# A nanobody against a MoaD/ThiS family protein

The target is a MoaD/ThiS family protein from Chitinophagaceae, a member of a family of small, ubiquitin-like sulfur carriers.

Target sequence: MDITVLFFGQLAELADTNETVFQSVIDTDALKIQLQQKYPPFADAAYIIAVNKIVTDQNIPLFNGATVALLPPFSGG

Starting nanobody: QVQLVESGGGLVQAGGSLRLSCAASGRTADLAMVGWFRQAPGKEREFVAAIDLDGDSTYYADSVKGRFTISRDNAKNTVYLQMNSLKPEDTAVYYCAASEFISKDPSLLNIWQYWGQGTQVTVSS

This is the structural model for those sequences.
């Protein structure tokens, strides 16, 4: 089971890559934990999660082949 | 890599109409939503309207429902905000915003990746 994670904006610098693959990730809460384990600075980083282009603020399940985008938060002004 | 340019702002009397345009250029193929926000002096930027470019679903703040209409051209390069029955309370700088992502709550500022410089709308009583 593969989940593709895309890093946008300064998050790509934080991860030193634009893209990575995670395995055995059952939901977005589990992804957050694995993310900070693989990339320790993400424990302190703010980011938004979009699953298959749809932004979510809740824990949702992840299925094989899902694309998860991590977006830096930003203000318009 | 996306640039947004607003136009169509100006001075109008209460009850009048204006049409704002937002022209998008650059890497626009991946855009999924375009929206309009506004900011009056001393207030927080607030959501006005948004359109889902894939499904043409539209979203409106309660304060503008029935008066404002968001639409787009067939080429997906320009999004319009038709503002009718304007009130002095509509006076603000209006900003176009765009995102590669779809949100169930487009009023949240943190999903919007690209912003225009704003166009002033002034509604006199």
């Amino acid at each position: 089971m593969d989940i593709t994670v895309l890093f946008f904006g300064q998050l790509a610098e934080l991860a030193d890559t634009n893209e990575t693959v995670f395995q055995s990730v059952i939901d977005t809460d589990a992804l957050k934990i694995q993310l900070q384990q693989k990339y320790p600075p993400f424990a302190d980083a703010a980011y938004i999660i979009a699953v298959n282009k749809i932004v979510t603020d809740q824990n949702i399940p992840l299925f094989n082949g899902a694309t998860v985008a991590l977006l830096p938060p930003f203000s318009g002004g | 890599q996306v640039q947004l340019v607003e136009s169509g702002g100006g001075l109008v009397q209460a009850g009048g109409s204006l049409r704002l345009s937002c022209a998008a250029s650059g890497r626009t193929a991946d855009l999924a939503m375009v929206g309009w926000f506004r900011q009056a002096p001393g207030k927080e930027r607030e959501f006005v309207a948004a359109i889902d470019l894939d499904g043409d679903s539209t979203y409106y703040a309660d304060s503008v429902k029935g008066r404002f209409t968001i639409s787009r051209d067939n080429a997906k390069n320009t999004v319009y905000l038709q503002m009718n029955s304007l009130k002095p309370e509509d006076t603000a700088v209006y900003y176009c915003a765009a995102s590669e992502f779809i949100s169930k709550d487009p009023s949240l500022l943190n999903i919007w990746q690209y912003w225009g410089q704003g166009t002033q709308v002034t509604v006199s009583s």

The site on the target combines strand residues Phe8, Ile48, Ala50, Ala69 and Leu71, a loop carrying Lys53, Ile54 and Val55, and the C-terminal tail from Pro72 onward. Numbering runs sequentially along each chain, without an antibody scheme. All structures and effects here are predictions, and no binding has been measured.

Every change is in the nanobody, and each trial is compared with the reference, the best design so far. The first reference is the starting nanobody, which has no reliable placement on the target.

## CDR3 and the target's tail

Trial 1 makes Ala29→Ser in CDR1 and Asn110→Gly in CDR3, and the modelled interaction gets much stronger. A defined complex appears, with Gly110 lightly touching target Ile48 and the stretch from Leu71 to Phe74. Ser29 has no consistent contact. Glycine's small size and flexibility may let CDR3 settle against the tail, although the two changes are not tested separately. Both carry forward in the new reference.

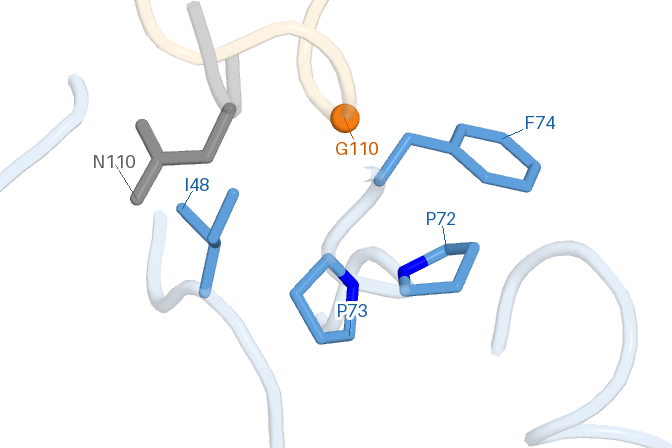
Asn110→Gly beside target Ile48, Pro72, Pro73 and Phe74, with the old side chain gray, the new one orange and target residues blue. Only one of the repeated predictions is pictured each time, with dashes for its possible hydrogen bonds; some don't hold up in repeat predictions, and the text doesn't count them.

Trial 2 combines Asp30→Lys, Ser103→Val and Leu109→Asn, and ranks far worse. The model can no longer place the nanobody reliably. In the reference, Asp30 grazes target Lys53, Ser103 rests on target Val55, and Leu109 brushes the tail at Phe74 and Ser75. A lysine near another lysine could be repelled, but any of the changes may be responsible.

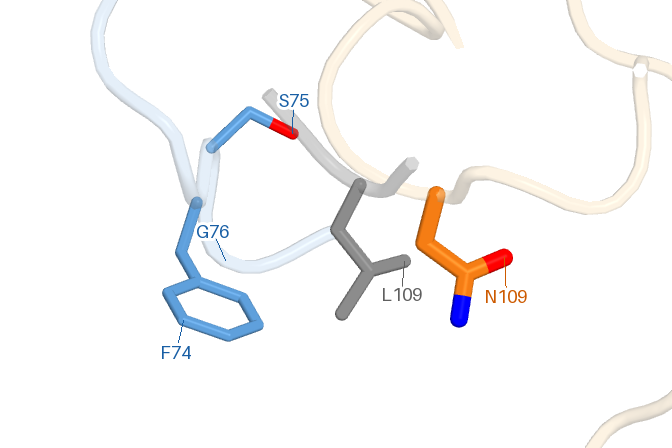
Leu109→Asn beside target Phe74, Ser75 and Gly76.

In trial 3, Glu100→Ser, Ile102→Pro, Leu109→Asn and Gly110→Ala are strongly disfavored by the calculation. No dependable complex remains. The backbone of Ile102 normally hydrogen-bonds to the backbone of target Lys53 and Val55, and proline, lacking an amide hydrogen, would probably disrupt that pairing. The variant also removes an acid near Lys53 and adds a methyl group beside the tail.

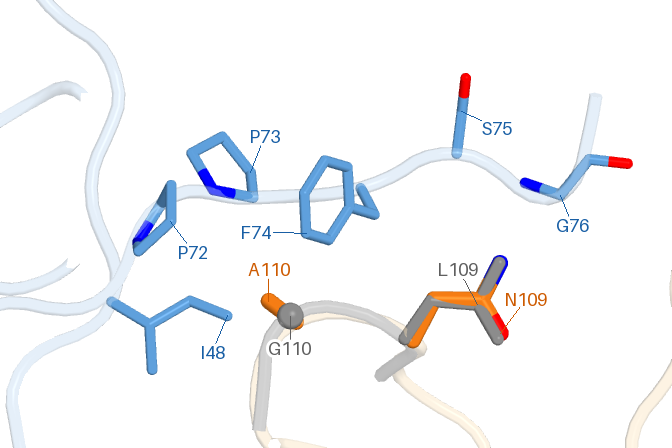
Gly110→Ala and Leu109→Asn, laid onto the earlier design's pose, near target Ile48 and Pro72 through Gly76.

## The strand face and Val55

Trial 4 introduces Phe101→Trp, Ser103→Leu, Leu109→Val and Ile111→Asn, and is expected to be a much weaker binder. Its position on the target becomes uncertain. Phe101 in the reference nestles among target Phe8, Ala50, Ala69, Leu71 and Lys53, where tryptophan may be too large. Asparagine at 111 also brings a polar group to a spot near target Ile48, Val55 and Leu71.

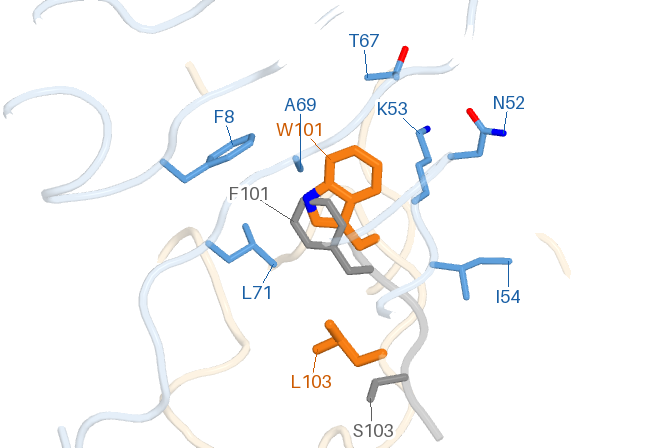
Phe101→Trp and Ser103→Leu, with target Phe8, Lys53, Ile54, Ala69 and Leu71 among the residues drawn.

With Leu108→Val, Leu109→Trp and Ile111→Asp in trial 5, the modelled interaction gets far weaker. Again there is no settled complex. Leu108 and Ile111 make only light contacts in the reference, but both face the target's nonpolar Ile48 and Val55. Placing a charged aspartate there is a plausible cost, as is fitting a bulky tryptophan beside the tail.

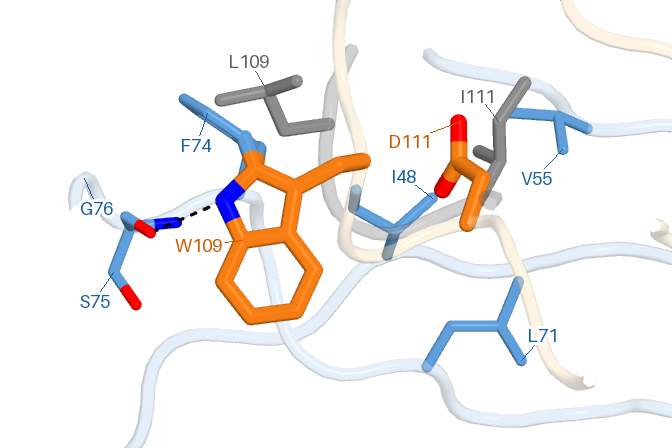
Leu109→Trp and Ile111→Asp near target Ile48, Val55, Leu71, Phe74 and Ser75.

Trial 6 pairs Ser103→Arg with Ile111→Leu and ranks much worse. The nanobody loses its defined placement. Both positions lie by target Val55, so either a long, charged arginine replacing a compact serine or leucine's different branching could spoil the fit.

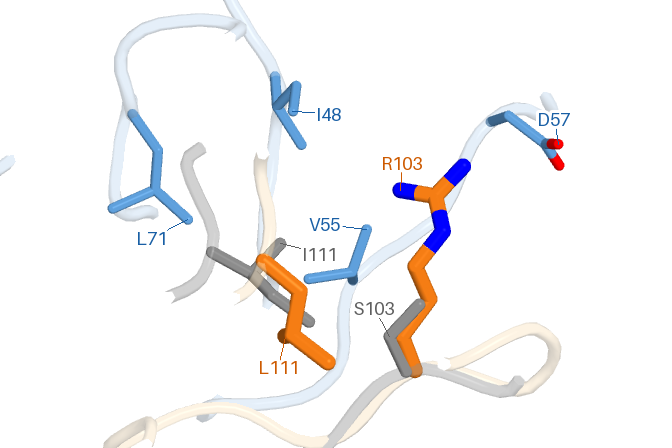
Ser103→Arg and Ile111→Leu beside target Ile48, Val55, Asp57 and Leu71.

## Around Lys53, Ser75 and Phe8

Trial 7 makes Asp52→Glu in CDR2, along with Ile102→Met and Leu109→Glu, and the calculation favors it. Met102 keeps the backbone pairing with target Lys53 and Val55. Where Leu109 only brushed the tail, Glu109 hydrogen-bonds through its backbone to target Ser75. Elsewhere, Gly110 gains a backbone hydrogen bond with target Pro73, and Glu100 forms a salt bridge with target Lys53. Position 52 has no lasting contact before or after. A better-seated CDR3 probably explains the gain, though no single change can take the credit. This design becomes the reference.

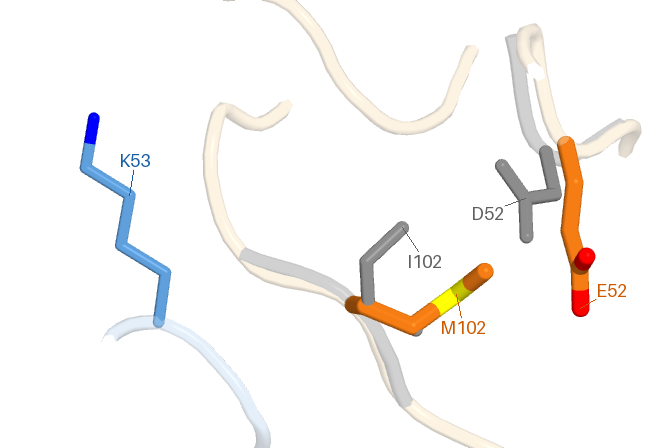
Ile102→Met and Asp52→Glu, shown with target Lys53.

Ala32→Gly and Gln113→Leu, in trial 8, leave the ranking essentially unchanged. Leu113 packs against target Phe8, which glutamine only skimmed, and Glu109 gains a hydrogen bond to the backbone of target Ser75. However, the Glu100 salt bridge disappears, and neither residue at 32 makes a steady contact. Gains and losses may cancel, and the trial 7 design remains the reference.

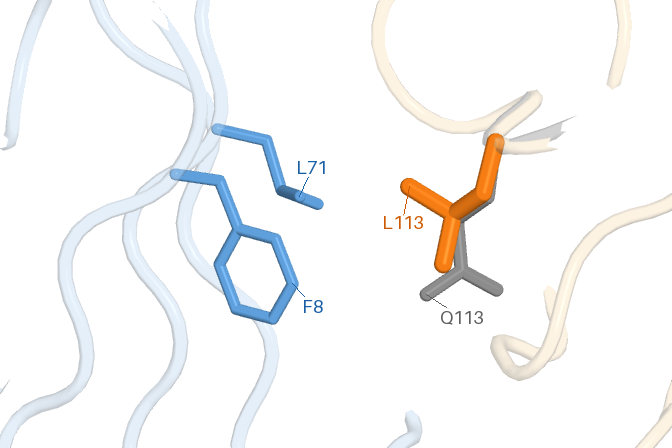
Gln113→Leu beside target Phe8 and Leu71.

Trial 9 tries Glu100→Gln, Ser103→Pro and Ile111→Pro, giving a design expected to bind far more weakly. No convincing complex is found. Glutamine cannot form the salt bridge with target Lys53, and Ile111, which in this reference packs against target Ile48 and Leu71, is gone. Two prolines could also bend CDR3 away from the shape that fits.

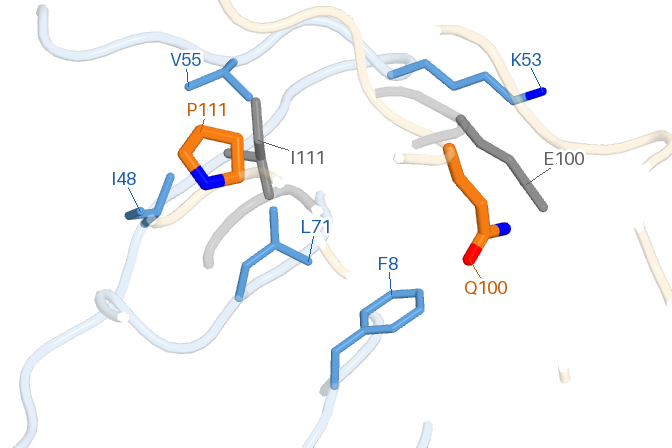
Ile111→Pro and Glu100→Gln near target Phe8, Ile48, Lys53, Val55 and Leu71.

## The nonpolar patch from Phe8 to Ile48

For trial 10 the changes are Asp30→Glu, Phe101→Leu and Leu108→Tyr, and the ranking falls steeply. The placement becomes unreliable. Leucine is hydrophobic but may not fill the space that the flat Phe101 ring occupies between target Phe8, Ala50 and Leu71. Tyrosine, meanwhile, may be awkward where Leu108 lies against target Ile48.

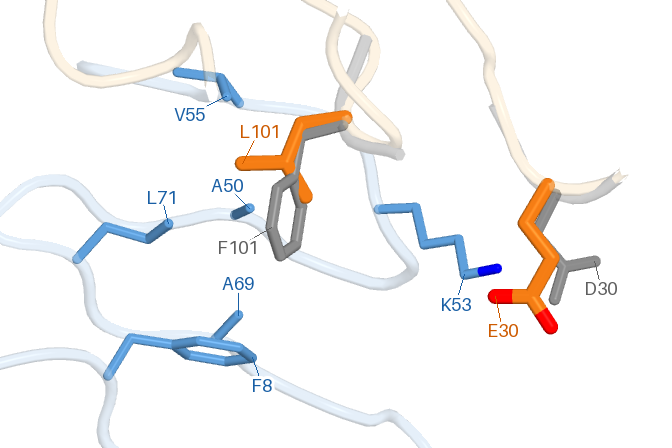
Phe101→Leu and Asp30→Glu with target Phe8, Ala50, Lys53, Val55, Ala69 and Leu71.

Trial 11 brings together Glu100→Pro, Phe101→Gln, Leu108→Ile and Gln113→Lys, and the calculation heavily disfavors it. The model finds no firm arrangement for the pair. Polar glutamine is likely a poor substitute for the ring on the target's nonpolar strand face, and proline removes the acid facing target Lys53. The effects at 108 and 113 cannot be separated from these.

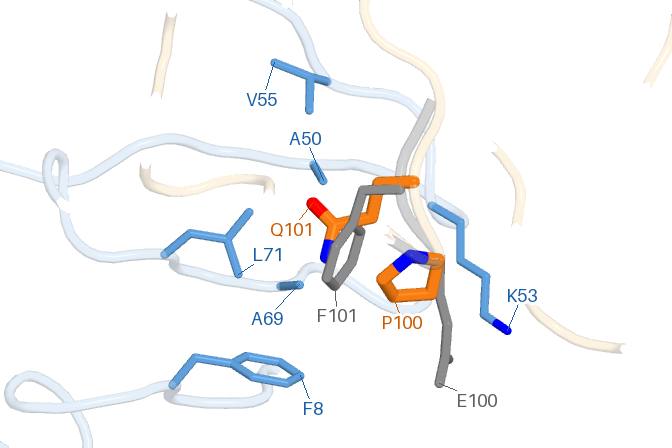
Phe101→Gln and Glu100→Pro, laid onto the earlier design's pose, among target Phe8, Ala50, Lys53, Ala69 and Leu71.

## Beside Pro73 and Lys53

Trial 12, Ser103→Thr with Gly110→Pro, makes the modelled interaction weaker. The complex holds, and Thr103 rests on target Val55 as serine did. Pro110 packs against target Ile48, Pro72, Pro73 and Phe74, but it cannot donate glycine's backbone hydrogen bond to Pro73. The nanobody's Ile111 also loses its packing on target Ile48, and framework Trp115 leaves target Ser75. The added contact at 110 seems not to repay these losses.

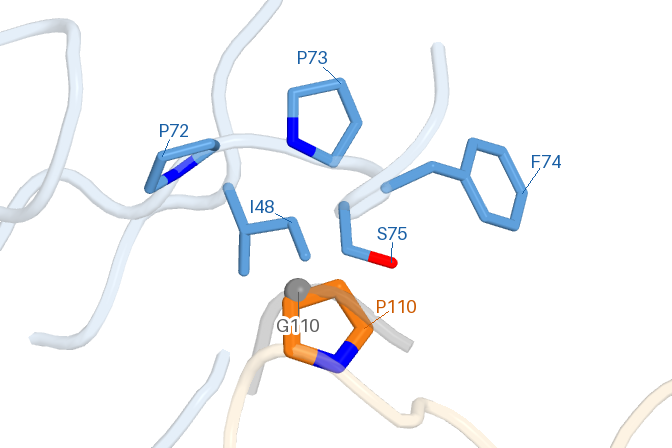
Gly110→Pro beside target Ile48 and Pro72 through Ser75.

Asp30→Asn, Phe101→Tyr and Gly110→Asp make up trial 13, which ranks far below the reference. A well-defined complex no longer forms. Tyrosine keeps the ring at 101 but adds a hydroxyl in largely nonpolar surroundings, while aspartate puts bulk and charge where glycine approaches target Pro73. Either could account for the drop.

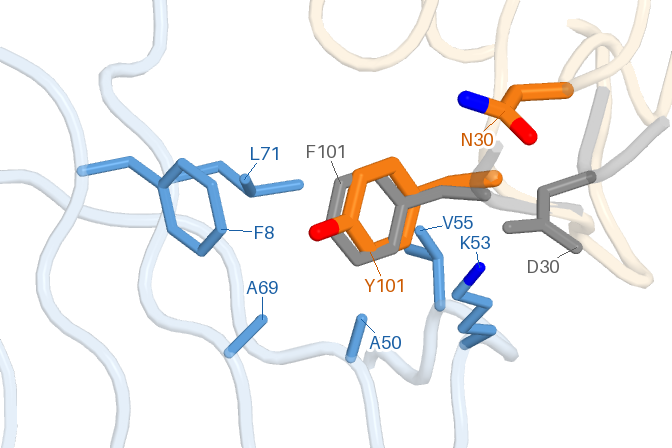
Phe101→Tyr and Asp30→Asn with target Phe8, Ala50, Lys53, Val55, Ala69 and Leu71.

Trial 14 makes Asp30→Arg and Gly110→Arg, and a much weaker binder is expected. The nanobody again has no trustworthy position. Arg30 would bring positive charge near target Lys53, and Arg110 would have to fit a long side chain where the backbone meets the tail.

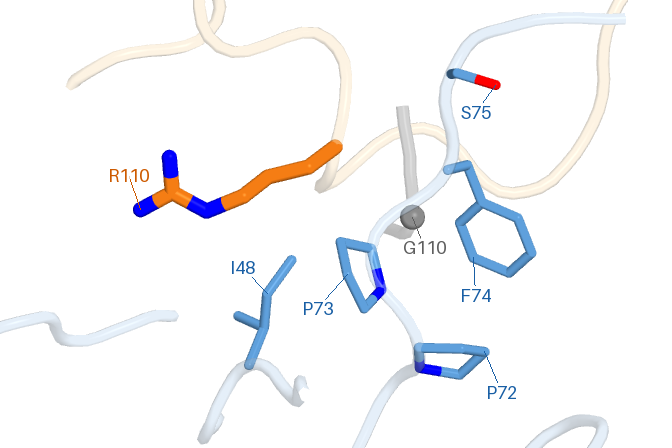
Gly110→Arg near target Ile48 and Pro72 through Ser75.

In trial 15, Ser103→Asp, Leu108→Gly, Gly110→Ser and Ile111→Val greatly weaken the modelled interaction. A complex persists, with Asp103 still on target Val55, but the contacts shift. Gly108 gives up the packing on target Ile48, and Val111 trades target Ile48 and Leu71 for glancing contacts with Val55 and Phe74. Ser110 rests on target Pro73 and moves its backbone hydrogen bond to Phe74. The nanobody's Gln113 now lies on target Phe74, Trp115 slides from target Ser75 to Gly76, and the Glu100 salt bridge breaks. Smaller side chains at 108 and 111 appear to leave the nonpolar patch poorly covered.

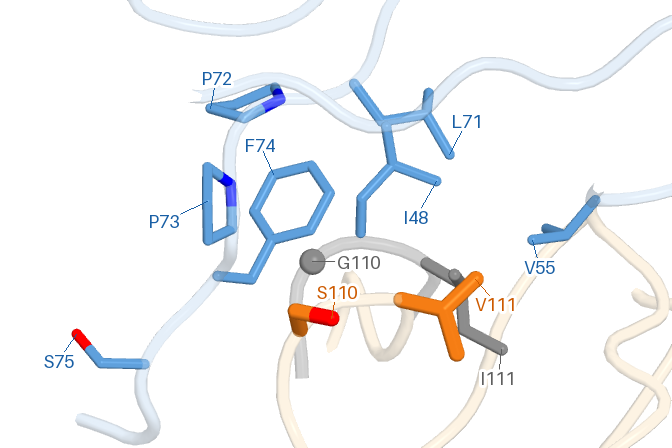
Gly110→Ser and Ile111→Val with target Ile48, Val55 and Leu71 through Ser75.

Trial 16 combines Ala32→Leu, Asp54→Glu, Met102→Ile and Gln113→Leu, and is expected to be a stronger binder. Leu32 reaches target Lys53, which alanine did not. Ile102 keeps the backbone pairing and now packs against target Ile54, while Leu113 settles on target Phe8. The nanobody's position 54 stays out of steady contact, and the Glu100 salt bridge is lost. Broader nonpolar packing probably outweighs that loss, though Leu113 brought no net gain alongside Gly32 in trial 8. All four changes are kept.

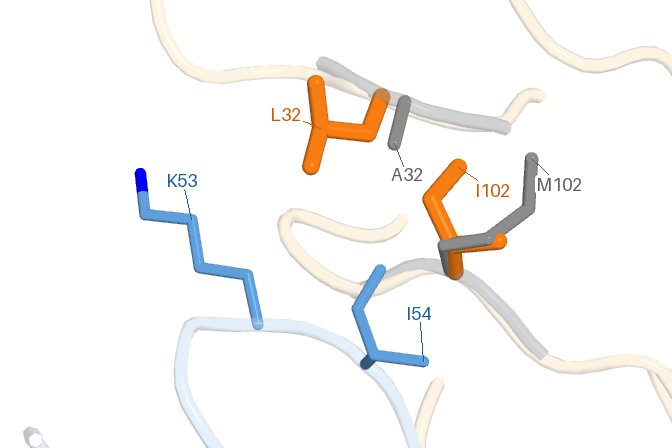
Met102→Ile and Ala32→Leu beside target Lys53 and Ile54.

## The whole interface

The trial 16 design is the best overall, ranking far above the start with a confidently predicted interface. It carries Ala29→Ser, Ala32→Leu, Asp52→Glu, Asp54→Glu, Leu109→Glu, Asn110→Gly and Gln113→Leu, and position 102 is back to isoleucine.

Final nanobody: QVQLVESGGGLVQAGGSLRLSCAASGRTSDLLMVGWFRQAPGKEREFVAAIELEGDSTYYADSVKGRFTISRDNAKNTVYLQMNSLKPEDTAVYYCAASEFISKDPSLEGIWLYWGQGTQVTVSS

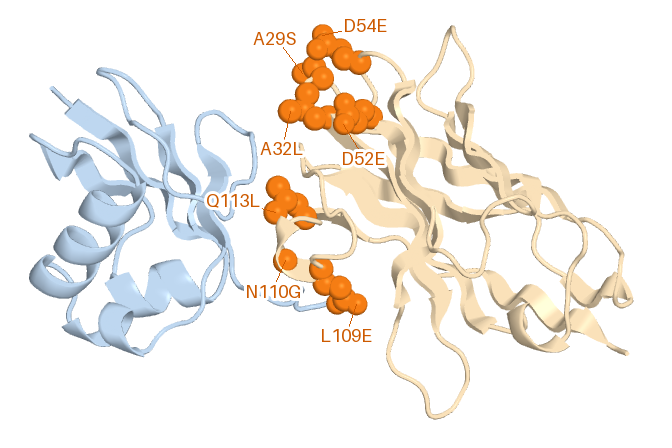
The final complex, with the target pale blue, the nanobody pale orange and side chains that differ from the start as orange spheres.

The predictions favor a CDR3 that covers the target's strand face with nonpolar side chains: Phe101 among Phe8, Ala50, Ala69 and Leu71, Leu108 and Ile111 on Ile48, and Leu113 on Phe8. At the target's Lys53 loop, they favor a position 102 capable of backbone pairing, a compact Ser103, and Leu32 against the lysine. The Glu100 salt bridge appears dispensable. Along the tail, the favored design hydrogen-bonds through its backbone, from Gly110 to target Pro73 and from Glu109 and Trp112 to target Ser75, which Trp115 also covers.

Because changes always came in groups, the cautions are inferences. The calculation disfavors every tested design that replaces Phe101, Ser103, Leu108, Gly110 or Ile111. It points away from prolines in this part of CDR3, polar groups on the nonpolar patch, and positive charge facing target Lys53.